The target is the CRISPR-associated exonuclease Cas4 from Bacteroidota.

Target sequence: MHINATLINLYHICARECWLHANGIRMEHTSDTVYDGKLLHEMSYPLRADRHTEISLTAEFSNEIVLTGKVDFYDSKARTIHETKRSNKTAAAHEWQCKFYIWLFALNGIDDVQAILEYPKSRERTNIFLSEADSVYLSNTVDEVYHLLRSDLCPPRLDEKICKHCSYHDLCYSGEDLSSY

Starting minibinder sequence: SGEDAERFLMLSVKFYNAAKRGDDKEMRKAGDEILELQDSLEKKGLADPKIAKFLVSVFKNQAKEFPEIKYISEVVKELEEALKRAIEAAKQ

The predicted pose of the binder on its target:
Amino acid sequence: MHINATLINLYHICARECWLHANGIRMEHTSDTVYDGKLLHEMSYPLRADRHTEISLTAEFSNEIVLTGKVDFYDSKARTIHETKRSNKTAAAHEWQCKFYIWLFALNGIDDVQAILEYPKSRERTNIFLSEADSVYLSNTVDEVYHLLRSDLCPPRLDEKICKHCSYHDLCYSGEDLSSY
Amino acid sequence: SGEDAERFLMLSVKFYNAAKRGDDKEMRKAGDEILELQDSLEKKGLADPKIAKFLVSVFKNQAKEFPEIKYISEVVKELEEALKRAIEAAKQ
């Protein structure tokens, strides 16, 4: 089973969304973060001065699990991952995605990597580092995602305020009037 | 209804997993069941344009992932036509 950074991000938001995405139920704009983040990054870091490189990483986690990650904006000289997001509404999930990338570098023998997580609209910037406790948490999270994705049962609705902004909202709440939700 | 949305979901998952493993027979079976369910709901006046729009978006993404599988593009075309009919019916 391949577990990537997108699945780690989605798992921190909603187990149902994570499961749907892994099972091919993907909205064209479901991860606007990929398109918006790439566009926002290019606006923030002009190509003429761009020293960033794309890097793809894999790690064998177990006999049944391969971890994968594609980092679009890695500065190898500074050992720094750059992540740019449109909105901070799911900041915890964004931070775990960044830590997952750093962990993939570490599993490939590249230490002392950091991430810079940027929200240009709110002018926020966070430096992300991987602790030993974070590595243990990510190992447990990978096992949880593995067990989730082996199930043929779609997880239940999350039923939180964030659901009204989710691209899966109309699927999850079909037949209900959610104007007051 | 939410039961109908769940059935579309499970059929769409079966479709994708069959396409991914190269099981043309099970992929076509799941695709035909999706189109039959949409047609049945339309005949009952229960076709939901929000669900039809969701299905079009999902299957367009799957057609991009498997551009060699012409059947997926055929399903997209049928779902687009069903979406147009569902929108028109909802105006009445």
């Amino acid at each position: 089973m391949h577990i990537n950074a997108t699945l780690i991000n989605l798992y921190h938001i909603c187990a149902r969304e994570c499961w749907l995405h892994a099972n091919g139920i993907r909205m064209e704009h479901t991860s606007d973060t990929v398109y918006d983040g790439k566009l926002l990054h290019e606006m923030s870091y002009p190509l003429r001065a761009d020293r960033h490189t794309e890097i793809s990483l894999t790690a064998e986690f177990s006999n049944e699990i391969v971890l994968t990650g594609k980092v679009d904006f890695y500065d190898s000289k500074a050992r720094t991952i750059h992540e740019t997001k449109r909105s901070n509404k799911t900041a915890a999930a964004h931070e775990w995605q960044c830590k997952f990338y750093i962990w993939l570098f570490a599993l490939n023998g590249i230490d002392d990597v950091q991430a810079i997580l940027e929200y240009p609209k709110s002018r926020e910037r966070t430096n992300i580092f991987l602790s030993e406790a974070d590595s243990v948490y990510l190992s447990n999270t990978v096992d949880e995602v593995y067990h989730l994705l082996r199930s043929d049962l779609c997880p239940p609705r999350l039923d939180e305020k964030i659901c009204k902004h989710c691209s899966y909202h109309d699927l999850c709440y079909s037949g209900e009037d959610l104007s007051s939700y | 209804s939410g039961e109908d949305a769940e059935r579309f979901l499970m059929l769409s998952v079966k479709f994708y997993n069959a396409a991914k493993r190269g099981d043309d027979k099970e992929m076509r079976k799941a695709g035909d069941e999706i189109l039959e369910l949409q047609d049945s709901l339309e005949k009952k006046g229960l076709a939901d344009p929000k669900i039809a729009k969701f299905l079009v978006s999902v299957f367009k993404n799957q057609a991009k992932e498997f551009p060699e599988i012409k059947y997926i593009s055929e399903v997209v075309k049928e779902l687009e036509e069903a979406l147009k009919r569902a929108i028109e019916a909802a105006k009445q």

All structures and outcomes described here are computational predictions, judged at the binding interface, rather than measurements.

## Trial 1: p.Glu6Gln

Owing to p.Glu6Gln, the complex is predicted to weaken. Glu6, in the binder's first helix, forms a salt bridge with target Arg16. Glutamine is similar in size but neutral, so the lost charge pairing may be responsible. The variant cannot be placed reliably on the target, leaving its contacts unknown.

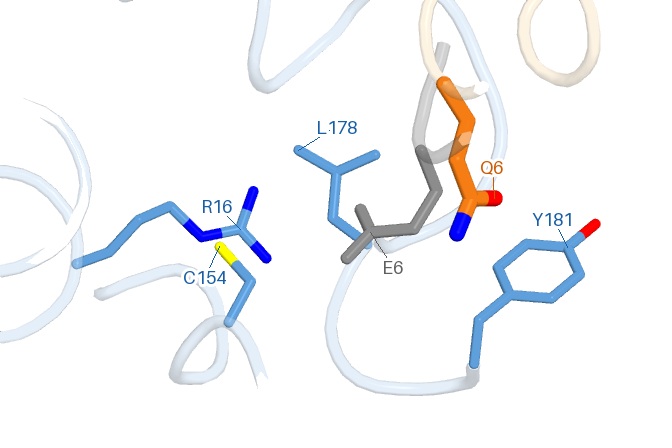
The p.Glu6Gln swap near target Arg16 and Cys154, with the old side chain in gray, the new one in orange and target residues in blue. These views use one predicted model apiece and draw its polar contacts as dashes; some don't hold up in repeat predictions, and the text doesn't count them.

## Trial 2: p.Glu6Phe

In the model, the p.Glu6Phe variant seems to bind less strongly than the parent sequence. An aromatic ring cannot form the salt bridge with target Arg16, and again no dependable binding arrangement emerges. Both swaps suggest that the starting design relies on this negative charge.

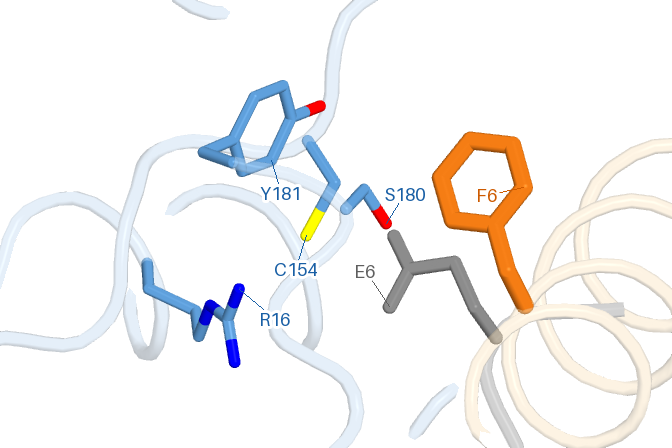
The p.Glu6Phe swap with target Arg16, Cys154, Ser180 and Tyr181.

## Trial 3: p.Glu65Arg

The p.Glu65Arg variant is predicted to bind the target worse. Glu65, in the binder's third helix, forms a salt bridge with Arg26 in a target loop. Reversing the charge plausibly turns attraction into repulsion, although the modelled complex is too uncertain to show this.

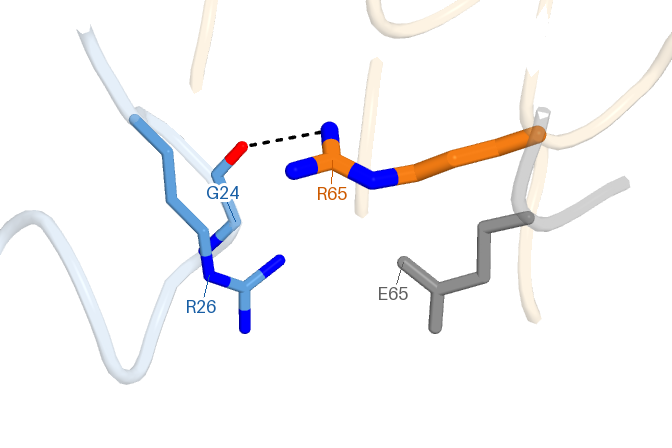
The p.Glu65Arg swap with target Gly24 and Arg26.

## Trial 4: p.Gln62Asp

With p.Gln62Asp, the binder is expected to bind about as tightly. Gln62, in the third helix, hydrogen-bonds to the backbone of target Gly24, whereas the shorter aspartate only grazes target Gly24 and Arg26. The bond appears dispensable, and the parent sequence is kept.

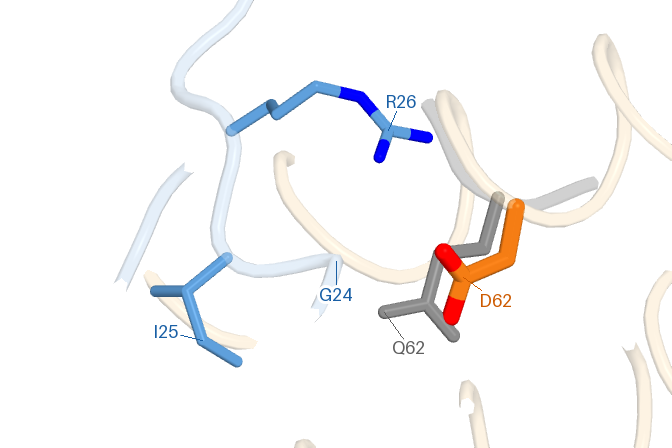
The p.Gln62Asp swap with target Gly24, Ile25 and Arg26.

## Trial 5: p.Asn61Ser

After p.Asn61Ser, the predicted complex holds about as well as before. Asn61, also in the third helix, hydrogen-bonds to the backbone of target Arg26 and rests against target Glu28. The smaller serine hardly reaches either, suggesting that these contacts add little. The swap is not retained.

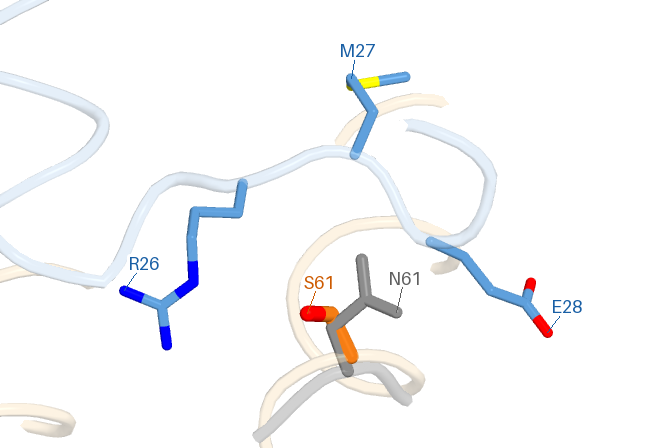
The p.Asn61Ser swap with target Arg26, Met27 and Glu28.

## Trial 6: p.Phe54Trp

The p.Phe54Trp variant appears, by prediction, to bind far more strongly than the parent sequence. Phe54, in the third helix, lies against target Ile25, Met27, Tyr168 and Leu171. Tryptophan keeps only the Met27 and Leu171 contacts but adds a hydrogen bond to target Ser174. Its broader ring and NH donor may suit this hydrophobic patch with a polar rim.

Binder Ala5 also gains contact with target Ser174. The binder's Glu6 salt bridge disappears, as do the contacts of binder Lys50 with target Asp170 and binder Ser57 with target Met27. This variant becomes the parent sequence.

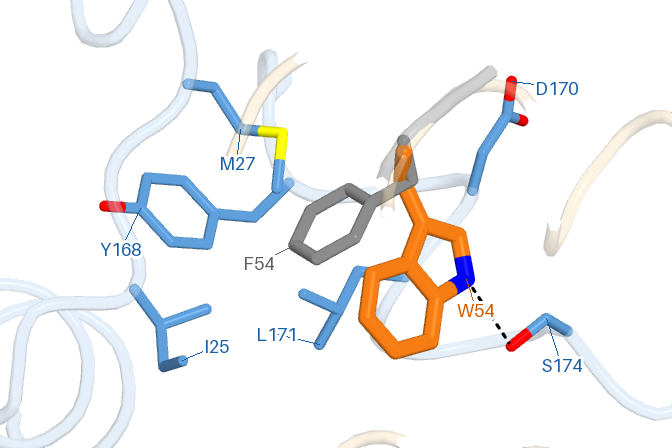
The p.Phe54Trp swap with target Ile25, Met27, Tyr168, Leu171 and Ser174.

## Trial 7: p.Ser12Phe

The p.Ser12Phe variant is computed to bind the target far worse. Ser12, in the first helix, only brushes target Ile25, while phenylalanine presses against target Gly24 and Ile25. Binder Leu9 exchanges target Leu171 for Cys154, and binder Val13 loses target Ile25. The ring probably crowds its neighbours out of their hydrophobic contacts.

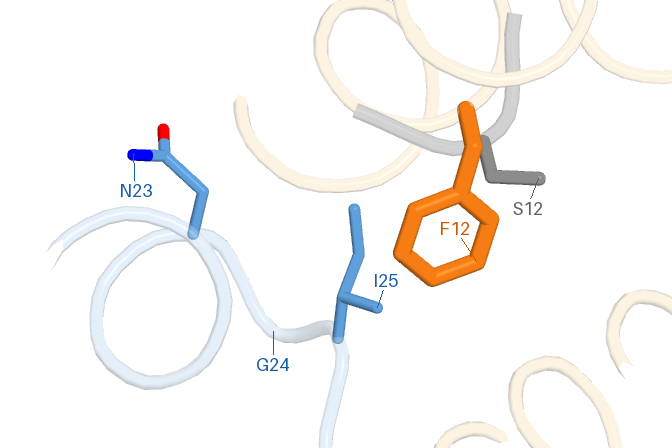
The p.Ser12Phe swap with target Asn23, Gly24 and Ile25.

## Trial 8: p.Asn17Arg

With p.Asn17Arg, the binder is expected to bind more tightly. Asn17, in the first helix, scarcely meets target Asn23. Arginine hydrogen-bonds to that residue and forms a salt bridge with target Asp152, so its reach and positive charge likely explain the gain. The swap joins Trp54 in the parent sequence.

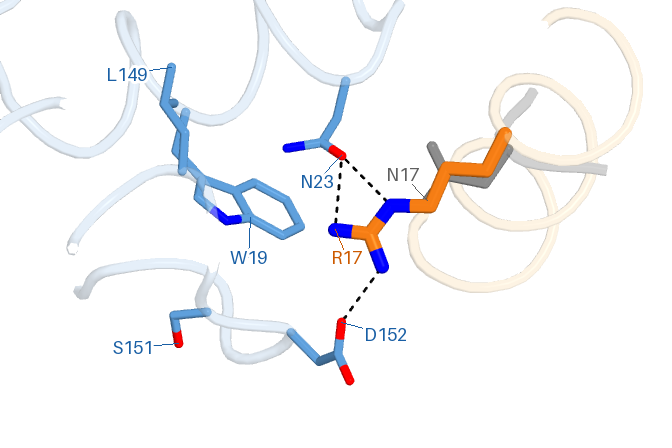
The p.Asn17Arg swap with target Trp19, Asn23 and Asp152.

## Trial 9: p.Lys50Gln

The modelled complex remains about as stable following p.Lys50Gln. Lys50, in the third helix, now has no consistent partner on the target. Glutamine settles against target Asp170 and Ser174, but this polar contact brings no evident benefit and is not carried forward.

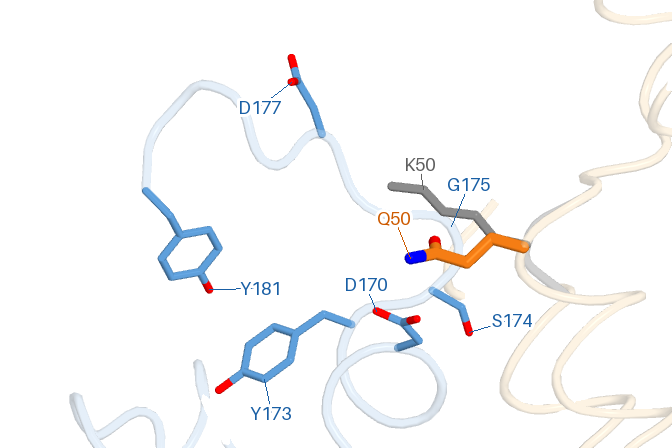
The p.Lys50Gln swap with target Asp170, Tyr173 and Ser174.

## Trial 10: p.Glu65Asp

It seems from the prediction that the p.Glu65Asp variant binds about as strongly as the parent sequence. Aspartate preserves the salt bridge with target Arg26, and binder Asn61 gains a backbone hydrogen bond to the same residue. Taken with p.Glu65Arg, this suggests that charge matters more than length here. Glu65 is kept.

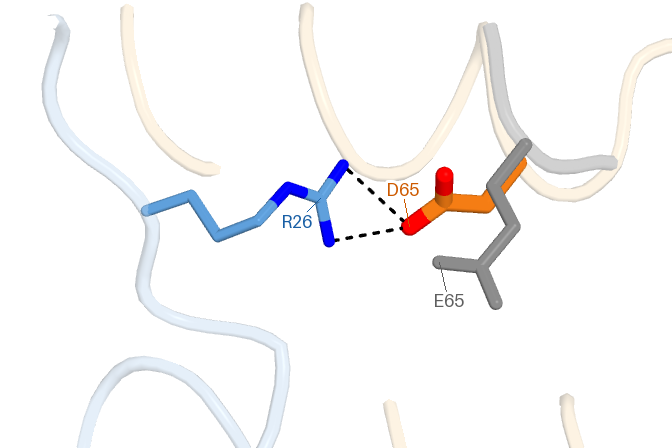
The p.Glu65Asp swap with target Arg26.

## Trial 11: p.Asp48Tyr

The p.Asp48Tyr variant is predicted to bind the target about as well. Asp48, in a binder loop, makes no lasting contact, whereas tyrosine reaches target Leu178. Binder Met10 also meets target Trp19, and binder Lys50 meets target Asp177. These additions seem to contribute little, and the parent sequence stands.

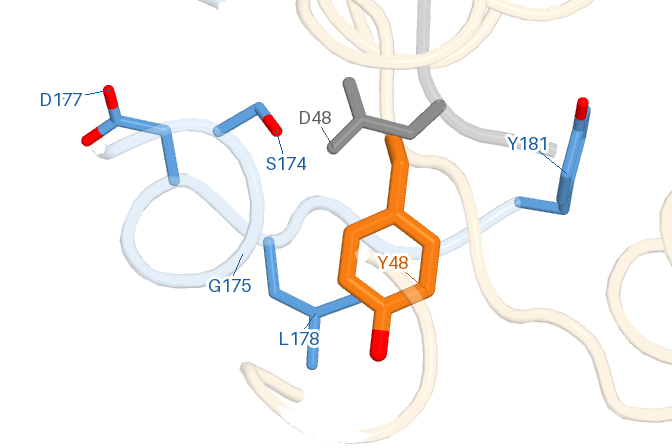
The p.Asp48Tyr swap with target Asp177, Leu178 and Tyr181.

## Trial 12: p.Val13His

With p.Val13His, the binder is expected to bind far less tightly. Val13, in the first helix, nestles against target Trp19, Asn23 and Ile25. Histidine gives up Ile25, touches target Asp152 and hydrogen-bonds to target Asn23, while binder Arg17 loses its own bond to Asn23. The larger, polar ring apparently sacrifices hydrophobic packing and competes with the arginine.

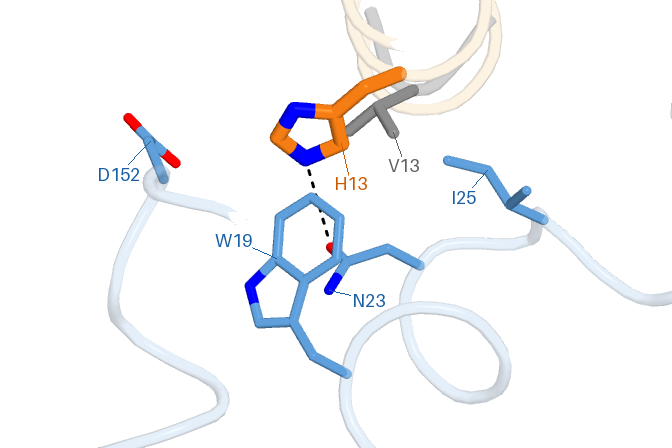
The p.Val13His swap with target Trp19, Asn23, Ile25 and Asp152.

## Trial 13: p.Leu9Pro

Owing to p.Leu9Pro, the predicted complex weakens greatly. Leu9, in the first helix, contacts target Leu20, Ile25 and Leu171, of which proline retains only Leu171. The binder shifts on the target, and its Arg17 gains a hydrogen bond to the backbone of target Ser151. Lost hydrophobic contact and proline's tendency to distort helices may both contribute.

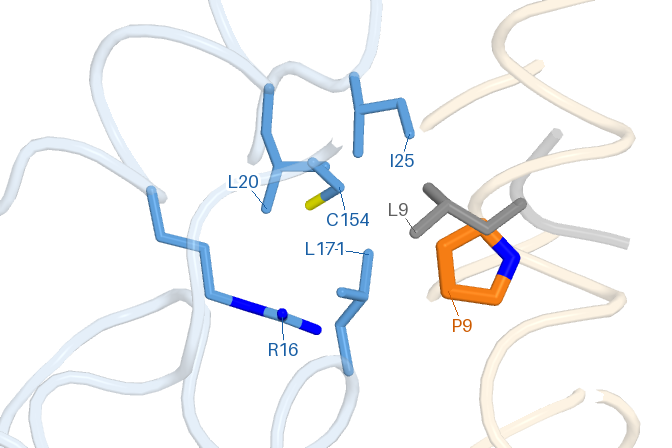
The p.Leu9Pro swap with target Leu20, Ile25 and Leu171.

## Trial 14: p.Trp54Phe

The p.Trp54Phe variant seems, in the model, to bind far less strongly than the parent sequence. Tryptophan here contacts target Met27 and Leu171, and the restored phenylalanine adds target Ile25 and Tyr168. Binder Met10 gains target Trp19, and binder Arg17 bonds to the backbone of target Ser151. These added contacts do not explain the loss, but the reversal supports a preference for tryptophan with or without Arg17.

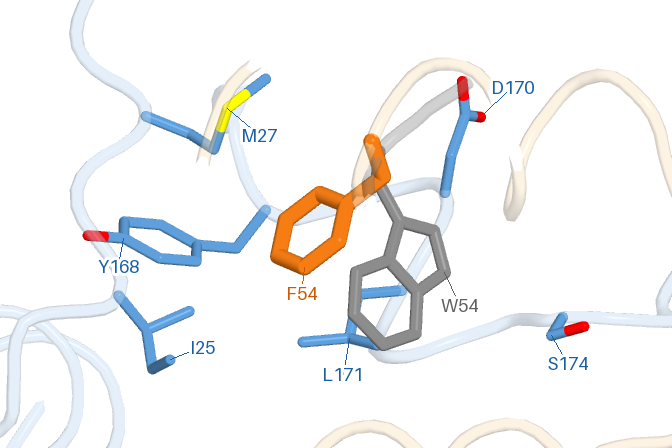
The p.Trp54Phe swap with target Ile25, Met27, Tyr168 and Leu171.

## Trial 15: p.Arg17Thr

The p.Arg17Thr variant is computed to bind the target worse. Short, neutral threonine loses both the hydrogen bond to target Asn23 and the salt bridge to target Asp152, and finds no stable partner. A new contact between binder Asn61 and target Arg26 evidently does not compensate.

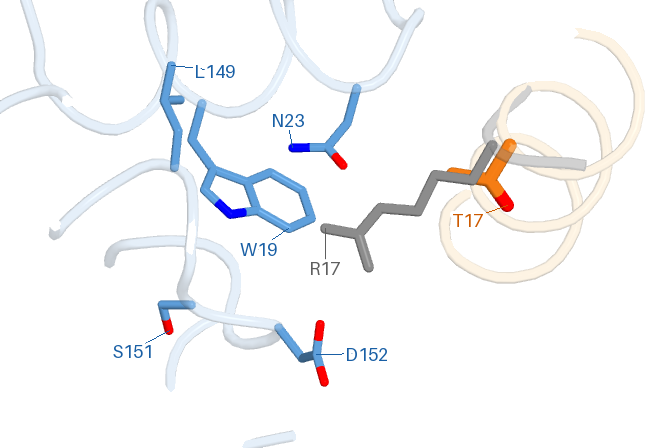
The p.Arg17Thr swap with target Trp19, Asn23 and Asp152.

## Trial 16: p.Arg17Glu

With p.Arg17Glu, the binder is expected to bind far less tightly. Glutamate loses both arginine interactions and only skims target Asn23, while binder Asn61 again contacts target Arg26. A negative charge near target Asp152 could explain why the penalty exceeds that of threonine.

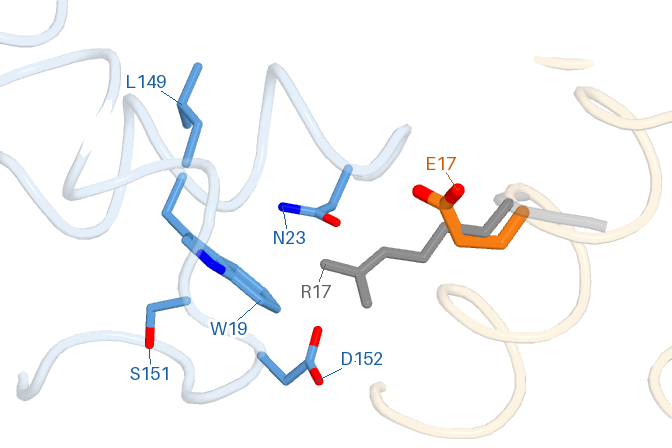
The p.Arg17Glu swap with target Asn23, Ser151 and Asp152.

## Trial 17: p.Gln62Asn

After p.Gln62Asn, the predicted strength of the complex is essentially unchanged. Asparagine keeps the amide but is shorter, and the hydrogen bond to the backbone of target Gly24 gives way to a marginal contact. As with aspartate, the loss seems to cost little. Gln62 remains.

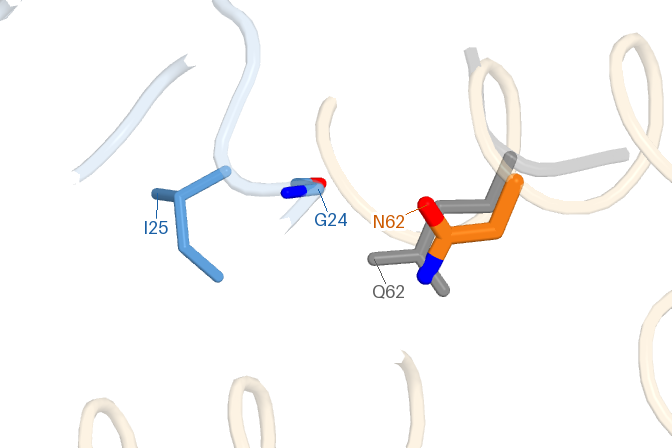
The p.Gln62Asn swap with target Gly24 and Ile25.

## Trial 18: p.Lys20Arg

It appears that the p.Lys20Arg variant has about the same predicted affinity as the parent sequence. Lys20, in the first helix, has no persistent target contact, and arginine merely grazes target Ala22. The position probably lies too far out to matter much, and the swap is not adopted.

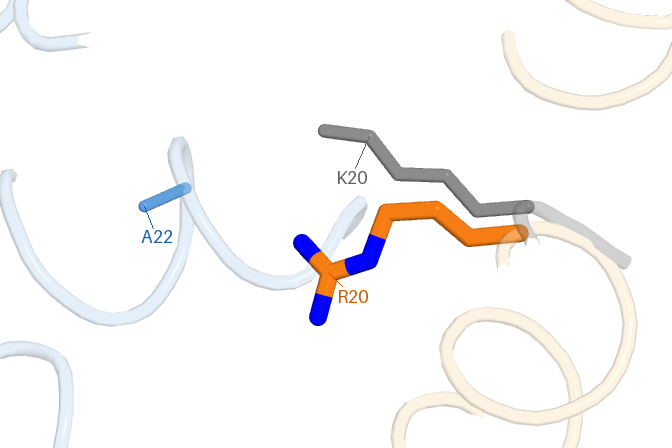
The p.Lys20Arg swap with target Ala22.

## Final design

The best design carries p.Asn17Arg and p.Phe54Trp. It is predicted to bind far better than the starting design, and its interface is modelled with confidence.

Final sequence: SGEDAERFLMLSVKFYRAAKRGDDKEMRKAGDEILELQDSLEKKGLADPKIAKWLVSVFKNQAKEFPEIKYISEVVKELEEALKRAIEAAKQ

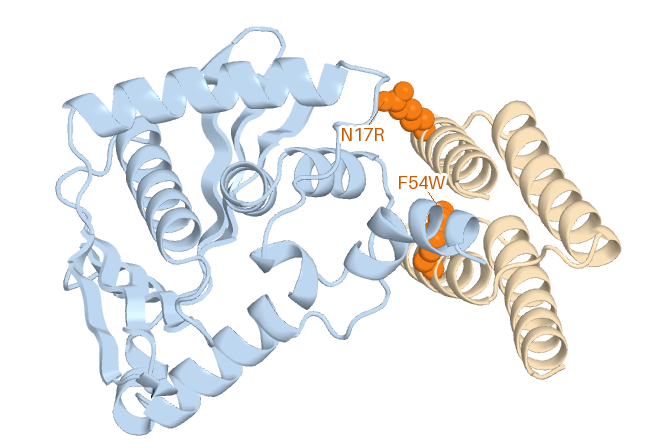
The whole final complex, with the target in pale blue, the binder in pale orange and the side chains changed from the start as orange spheres.

## What the predictions favor

The predictions favor hydrophobic packing from the binder's first and third helices, flanked by complementary charges. Binder Leu9 covers target Leu20, Ile25 and Leu171, while the compact, nonpolar Val13 fits against target Trp19, Asn23 and Ile25. Tryptophan is strongly preferred to phenylalanine at binder position 54, against target Met27 and Leu171, although its hydrogen bond to target Ser174 does not persist in the final model. Binder Tyr16 and Val58 contact the target's Asn23 to Ile25 stretch but are untested.

Binder position 17 favors a long, positive side chain that reaches target Asn23 and Asp152. Position 65 favors either acidic residue opposite target Arg26. Glu6 matters in the starting design, but its salt bridge with target Arg16 is absent from the final one. The swaps tried at binder positions 20, 48, 50, 61 and 62 make little difference.

The changes to avoid in the binder are proline at position 9, a bulky ring at 12, a polar ring at 13, a short neutral or an acidic residue at 17, and a positive charge at 65. Additional contacts alone do not signal tighter predicted binding, especially when they displace existing hydrophobic packing.